Design review of a minibinder against an Oceanospirillaceae DUF2528 domain-containing protein

The starting design was a 66-residue minibinder that laid its first helix across strands and loops of the target, a DUF2528 domain-containing protein from Oceanospirillaceae.

Target sequence: MTDRFPDLELYILNADPEAVLSWLQQDIGALEAIKTTEHLIQWHCQNSDGESMDIHLTFKAEKNFASLWFKQNKTPWDNDLSAGRRAFEVMGQEIRCSDSGWKEDSASDEGGWIKLNHNGEKPFSW

Starting design: QTAEEREIERLRPVMEILALVAVRRRMRQEMARRGAAAARRRGIRAHIFLFRDERGRLRGRVVLTQ

The two are predicted to dock like this:
């Protein structure tokens, strides 16, 4: 019985924090910035059911990818891939996230990842 | 306190954040491949190594071990 991931995490190529904020406010609810530094934004929010969630955007988490971490999954998405598809639909930047489905063989320890871009959804290794 | 020590202290908070992200990324991969209990049992640890690049800038690298 696999339902919801307890947290979610996406990687966003060249993330624009204003675009991320706009997207999350549209899909979840008002976000309050708790901490903002050169490398990290921390937001707090409540979903439509009044459940609290902490959201971290970490710039340059891997090369030019920012990490977007939903520390408690109080989002509308059950897994990383569902959230990643919505992020790509809204922002159009390449998204990388864990595979929530069938894995392909990989020669590296980093198998189990999918990238989403204008060429589609493909497995990849970091 | 030296100039190098100040440079390290400025870099440390960033490297600690990146180390946490790296551990979380590896744990997520192990969860997808093997399930949560197996991922926790791997004991993934992060180590921060500092070095200077060819321009002399202080850089950090996160290395994961289990």
């Amino acid at each position: 019985m696999t339902d919801r991931f307890p947290d979610l995490e996406l990687y966003i190529l060249n993330a624009d924090p204003e675009a991320v904020l706009s997207w999350l406010q549209q899909d979840i609810g008002a976000l309050e910035a708790i901490k903002t530094t050169e490398h990290l934004i921390q937001w707090h929010c409540q979903n439509s059911d009044g459940e609290s969630m902490d959201i971290h955007l970490t710039f340059k988490a891997e090369k030019n990818f920012a990490s977007l971490w939903f520390k408690q999954n109080k989002t509308p998405w059950d897994n990383d891939l569902s959230a990643g598809r919505r992020a790509f639909e809204v922002m159009g930047q390449e998204i990388r996230c864990s595979d929530s489905g069938w894995k392909e063989d990989s020669a590296s320890d980093e198998g189990g990842w999918i990238k989403l871009n204008h060429n589609g959804e493909k497995p990849f290794s970091w | 306190q030296t100039a190098e020590e100040r440079e390290i202290e400025r870099l440390r908070p960033v490297m600690e954040i990146l180390a946490l992200v790296a551990v979380r990324r590896r744990m997520r991969q192990e969860m997808a491949r093997r399930g949560a209990a197996a991922a926790r049992r791997r004991g993934i640890r992060a180590h921060i190594f500092l070095f200077r690049d060819e321009r002399g800038r202080l850089r950090g690298r996160v290395v994961l071990t289990q």

Binder Val14 rested against target His39, Val21 against Tyr11 and Thr58, and Gln29 against Trp113. Binder Arg24 formed a salt bridge with target Glu9, Arg25 with Glu62, and Arg28 with Asp7 and Asp80, while Arg33 hydrogen-bonded to the Asp109 backbone. All structures and binding outcomes here were predicted by computer, not measured.

Each variant was made from the baseline, the best design up to that point, and compared with it. Substituted residues are always the binder's, and their contact partners the target's.

1. The first variant changed glutamine 29 to serine and alanine 36 to proline. Gln29 had leaned on Trp113, while Ala36, in the second helix, had no lasting contact. It scored above the start and became the baseline. Ser29 hydrogen-bonded to Trp113 and Pro36 lay against Trp102, and either tryptophan contact could explain the gain.

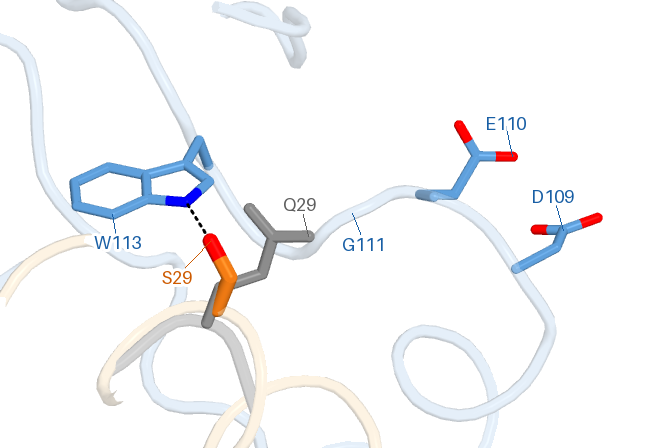
Glutamine 29 to serine, with the old side chain gray, the new one orange, and target Asp109, Glu110, Gly111 and Trp113 blue. In every panel, a dashed line is a polar contact in that particular model; the description keeps to bonds found in a majority of the models.

2. Next came arginine 24 to aspartate and alanine 32 to serine. Arg24 had paired with Glu9 and lain against Trp69, and Ala32 had touched Gly112. The modelled interaction got weaker, and the baseline stood. The binder sat differently, with Asp24 disengaged and the Ser32 backbone hydrogen-bonded to Trp113. A short acid probably suited Glu9 poorly.

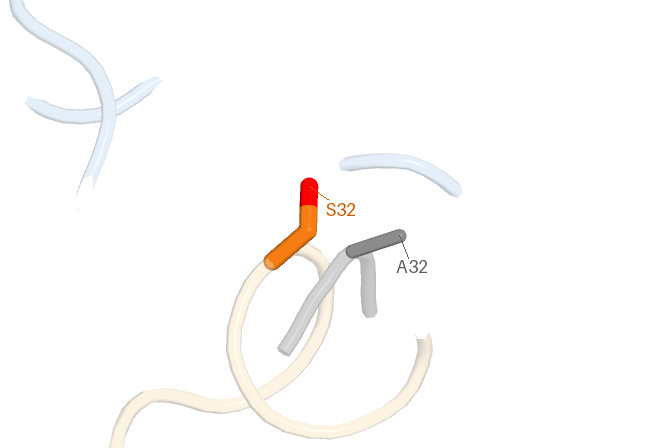
Alanine 32 to serine, with the old binder laid onto the new pose and no target residue near enough to draw.

3. This variant combined arginine 24 to isoleucine, serine 29 to tryptophan and arginine 33 to leucine. Arg24 had engaged Glu9 and Trp69, Ser29 had bonded to Trp113, and Arg33 had grazed Gly111. The calculation strongly disfavored it, and it was dropped. No reliable binding position emerged. Losing the salt bridge or crowding Trp113 could have been responsible.

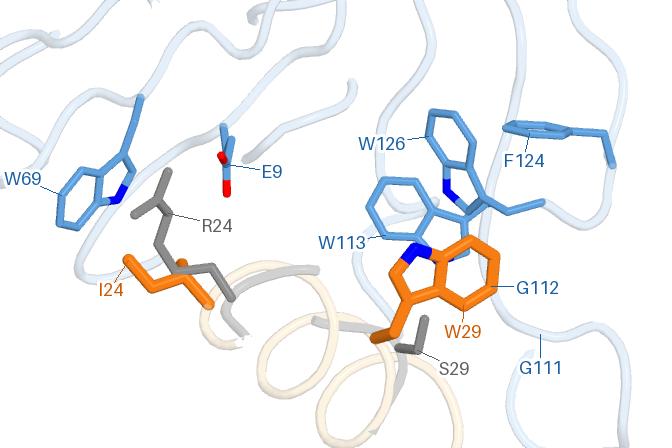
Serine 29 to tryptophan and arginine 24 to isoleucine, laid onto the earlier pose near target Glu9, Trp69 and Trp113.

4. The substitutions were valine 14 to arginine, arginine 34 to histidine and alanine 37 to glutamate. Only Val14 had a steady partner, His39. The set was expected to help and was carried forward. Arg14 still lay against His39, the other two stayed free, and binder Arg28 lost its contact with Leu8. These contacts did not explain the gain.

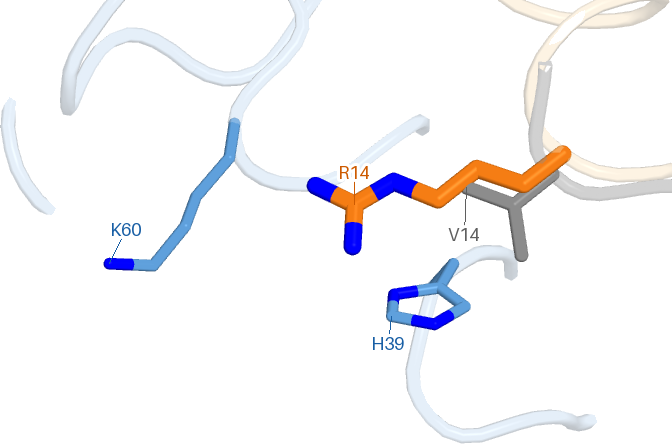
Valine 14 to arginine, beside target His39 and Lys60.

5. Proline 13 to alanine, in the first helix, was paired with arginine 57 to glutamate, in the second strand. Neither old residue had consistently reached the target. The modelled interaction got stronger, and both were kept. The new residues made no steady contact either, so the benefit was presumably indirect, perhaps a more regular helix without proline.

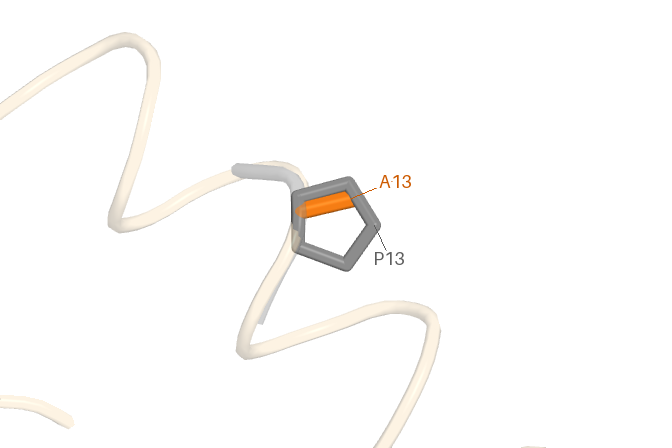
Proline 13 to alanine, with no target residue near enough to draw.

6. Isoleucine 17 to alanine came with methionine 31 to serine. Ile17 had brushed Leu40 and Thr58, and Met31 had rested on Phe5. The variant scored far below the baseline and was set aside. Ala17 made only glancing contacts, and Ser31 let go of Phe5. Binder Arg25 lost packing against Tyr11 and Glu62, as did Arg28 against Trp113. Binder Val21 gained Ala61, but Glu30 approached the similarly charged Asp109. Looser seating of the arginines may have mattered more than the trimmed side chains themselves.

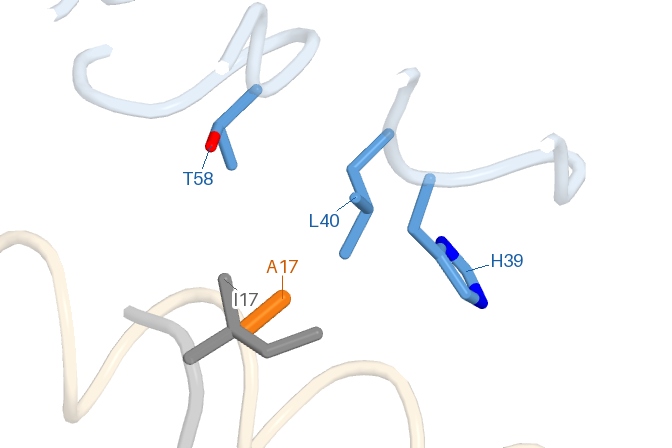
Isoleucine 17 to alanine, near target His39, Leu40 and Thr58.

7. Methionine 31 to serine returned with leucine 20 to glutamate and valine 62 to isoleucine. Only Met31 had held a contact, with Phe5. The calculation saw little difference, so the baseline stayed. Ser31 grazed Trp102, while Glu20 and Ile62 found no partner. This suggested that methionine's packing against Phe5 was dispensable.

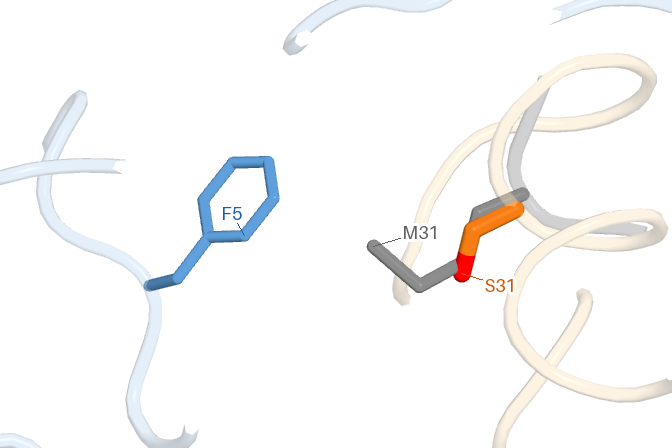
Methionine 31 to serine, beside target Phe5.

8. Arginine 14 to valine and serine 29 to glutamine restored two starting residues. In this baseline, Arg14 had hydrogen-bonded to His39 and the backbone of Phe59 and Lys60, and Ser29 to Trp113. The pair was expected to hurt and was not kept. Val14 and Gln29 merely rested against His39 and Trp113, while binder Leu18 lost Ala61 and Arg28 regained Leu8. The missing hydrogen bonds were a plausible cause, though neither position was isolated.

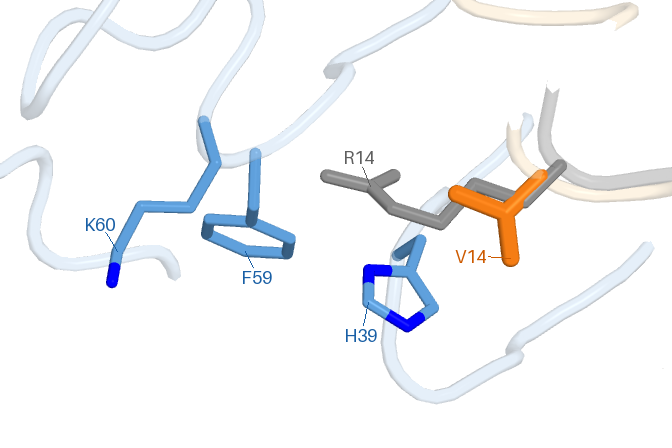
Arginine 14 to valine, with target His39, Phe59 and Lys60.

9. This variant changed arginine 14 to lysine, leucine 18 to phenylalanine and arginine 28 to alanine. Arg14 had bonded to His39, Phe59 and Lys60, and Leu18 had touched Ala61. Arg28 had bridged Asp7 and Asp80 amid Phe5, Ser98 and Trp113. The modelled interaction got much weaker, and the baseline held. The binder could not be placed with confidence. Alanine's inability to pair with the aspartates was the likeliest cause, although the other substitutions may have contributed.

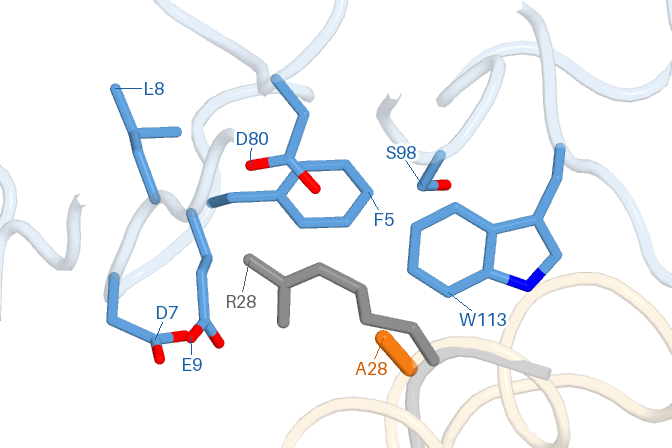
Arginine 28 to alanine, laid onto the earlier pose among target Phe5, Asp7, Asp80 and Trp113.

10. Arginine 24 to proline and arginine 28 to tyrosine replaced the partners of Glu9, Asp7 and Asp80. Heavily disfavored by the calculation, the variant was discarded. It had no dependable pose. Neither new residue carried a positive charge, and a mid-helix proline may also have distorted the backbone.

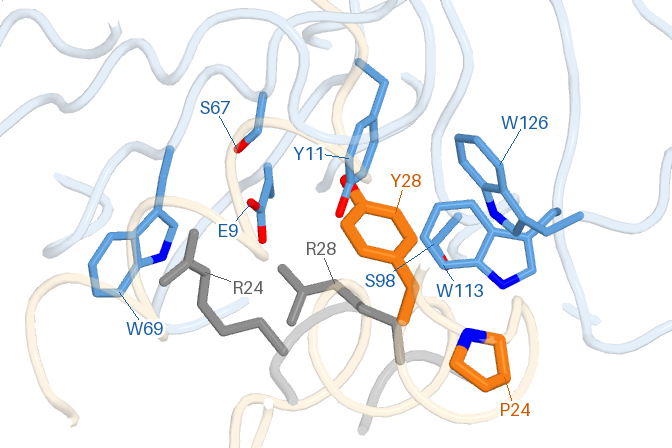
Arginine 28 to tyrosine and arginine 24 to proline, laid onto the earlier pose near target Glu9, Trp69 and Trp113.

11. Isoleucine 17 to alanine and methionine 31 to serine were joined by arginine 42 to methionine. Ile17 had skimmed Leu40 and Thr58, Met31 had met Phe5, and Arg42, in the second helix, had no steady partner. The variant scored above the baseline and replaced it. Ala17 lightly touched Thr58, Ser31 brushed Trp102, and Met42 stayed off the interface. Only Met42 distinguished this from variant 6, so it made the difference in this setting, for reasons the contacts did not reveal.

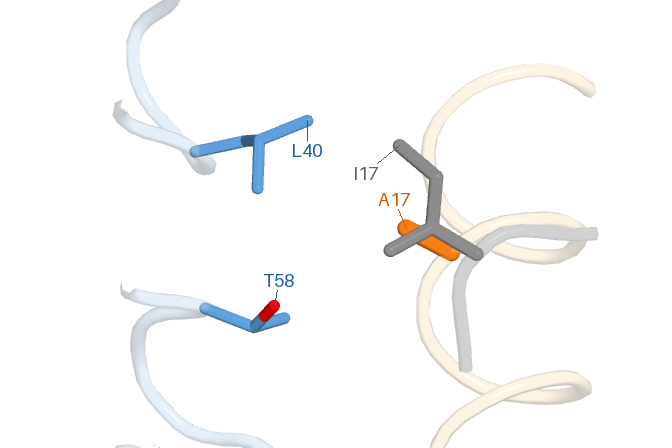
Isoleucine 17 to alanine, beside target Leu40 and Thr58.

12. Arginines 24, 25 and 28 were each changed to glutamate. Together they had paired with Glu9, Glu62, Asp7 and Asp80 and lain against Tyr11, Trp69, Trp113 and Trp126. The charge reversal was expected to hurt badly and was rejected. No trustworthy pose was found, most likely because acids now faced an acidic surface.

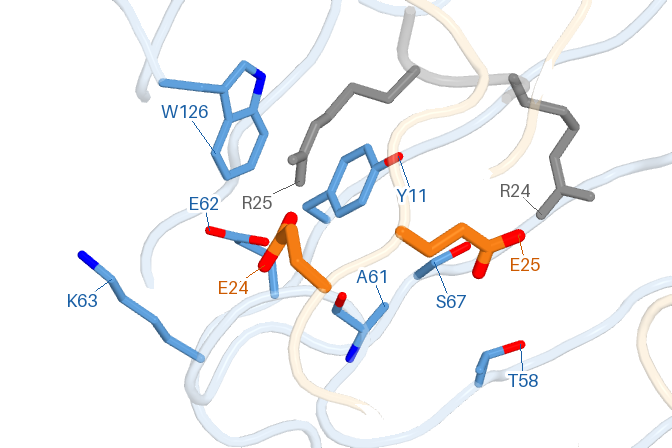
Arginines 24 and 25 to glutamate, laid onto the earlier pose near target Tyr11, Glu62 and Trp126.

13. The substitutions were arginine 14 to valine, serine 31 to methionine and histidine 34 to arginine. Arg14 had bonded to His39 and the Phe59 backbone, while Ser31 and His34 had grazed Trp102. The variant scored about level with the baseline, which was retained. Val14 rested on His39, Met31 brushed Phe5 and Trp102, Arg34 brushed Trp102, and binder Arg28 gained Phe5. Arg14's hydrogen bonds therefore seemed either modest in value or offset by the other changes.

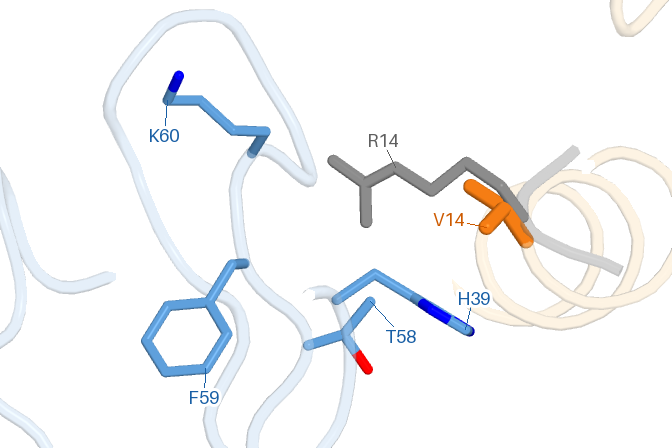
Arginine 14 to valine, near target His39, Thr58, Phe59 and Lys60.

14. Arginine 14 to proline accompanied alanine 32 to aspartate and arginine 33 to alanine. Arg14 had held His39 and Phe59, Ala32 had lightly met Gly101, Trp102, Gly111 and Gly112, and Arg33 had bonded to the Asp109 backbone. The modelled interaction weakened sharply, and none was kept. The binder shifted, with Pro14 still on His39, Asp32 and Ala33 detached, and Arg25 no longer against Tyr11. Helix strain, an acid in a tight space and the lost Asp109 bond were all possible causes.

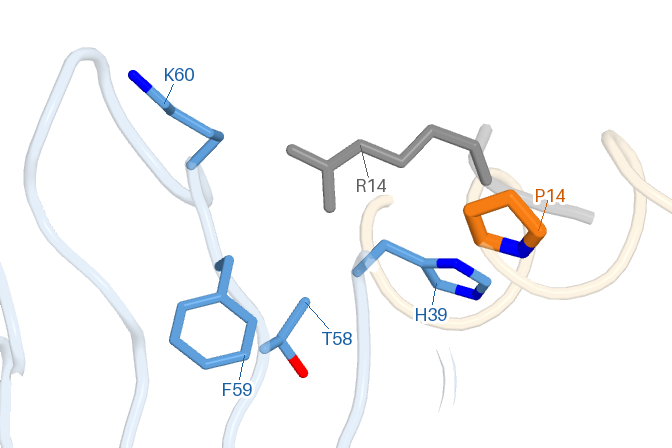
Arginine 14 to proline, with target His39, Thr58, Phe59 and Lys60.

15. Leucine 18 to lysine was tried with arginine 28 to asparagine. Leu18 had rested on Ala61, and Arg28 had engaged Asp7, Asp80 and Trp113. The result scored far below the baseline and was dropped. In a different pose, Lys18 formed a salt bridge with Glu62 and Asn28 touched Pro6. The new bridge apparently could not replace those that short, neutral asparagine gave up.

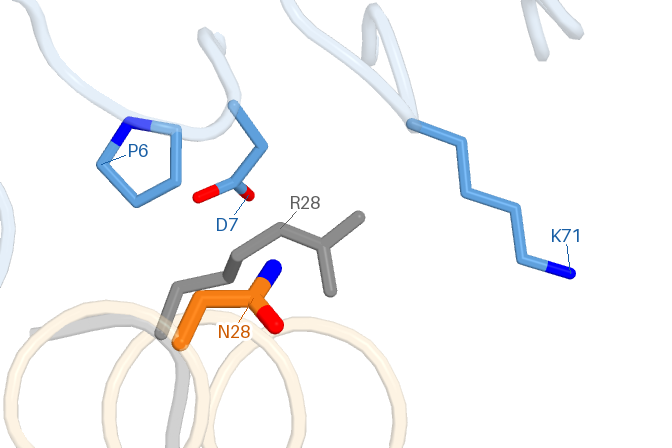
Arginine 28 to asparagine, with the old binder laid onto the new pose near target Pro6, Asp7 and Lys71.

16. Around the end of the first helix came alanine 32 to tyrosine, arginine 33 to lysine and glycine 35 to tyrosine. Ala32 had skimmed Trp102 and nearby glycines, Arg33 had held Asp109, and Gly35, in a loop, had grazed Trp102. The calculation strongly disfavored the set, leaving the baseline in place. The pose moved, neither tyrosine found a steady partner, and Lys33 only brushed Gly101. There may have been too little room for large rings beside the target's loops.

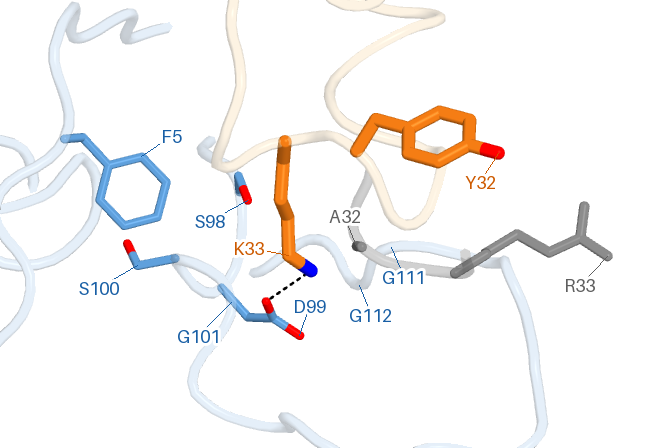
Alanine 32 to tyrosine and arginine 33 to lysine, with the old binder laid onto the new pose near target Gly101, Gly111 and Gly112.

The best design was variant 11, which also carried the substitutions of variants 1, 4 and 5. It scored far above the start, with a confidently predicted interface.

Final design: QTAEEREIERLRARMEALALVAVRRRMRSESARHGPEAARRMGIRAHIFLFRDERGELRGRVVLTQ

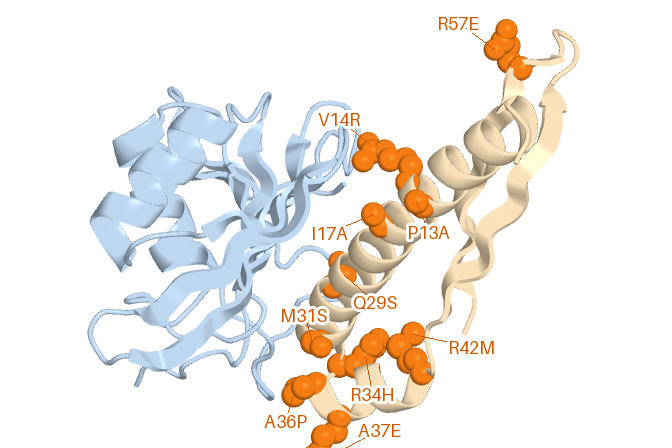
The final complex, with the target pale blue, the binder pale orange, and side chains that differ from the start as orange spheres.

The predictions favored a helix presenting arginines at binder positions 24, 25 and 28, where long, positive side chains could reach target Glu9, Glu62, Asp7 and Asp80 while lying against aromatic rings. Every variant that replaced Arg24 or Arg28 was disfavored, though none of the three arginines was changed alone. Nonpolar Leu18 and Val21 on the binder covered the target's Tyr11, Thr58, Ala61 and Ser67 patch. On the flanks, the favored binder hydrogen-bonded through a small Ser29 to Trp113, Arg33 to the Asp109 backbone, and Arg14 to His39, although valine at 14 was tolerated in one combination. Small residues at 17 and 31 depended on context. The predictions argued against acidic or neutral replacements for the central arginines and, less certainly, against prolines in the first helix, an acid at 32, and bulky rings at 29, 32 or 35.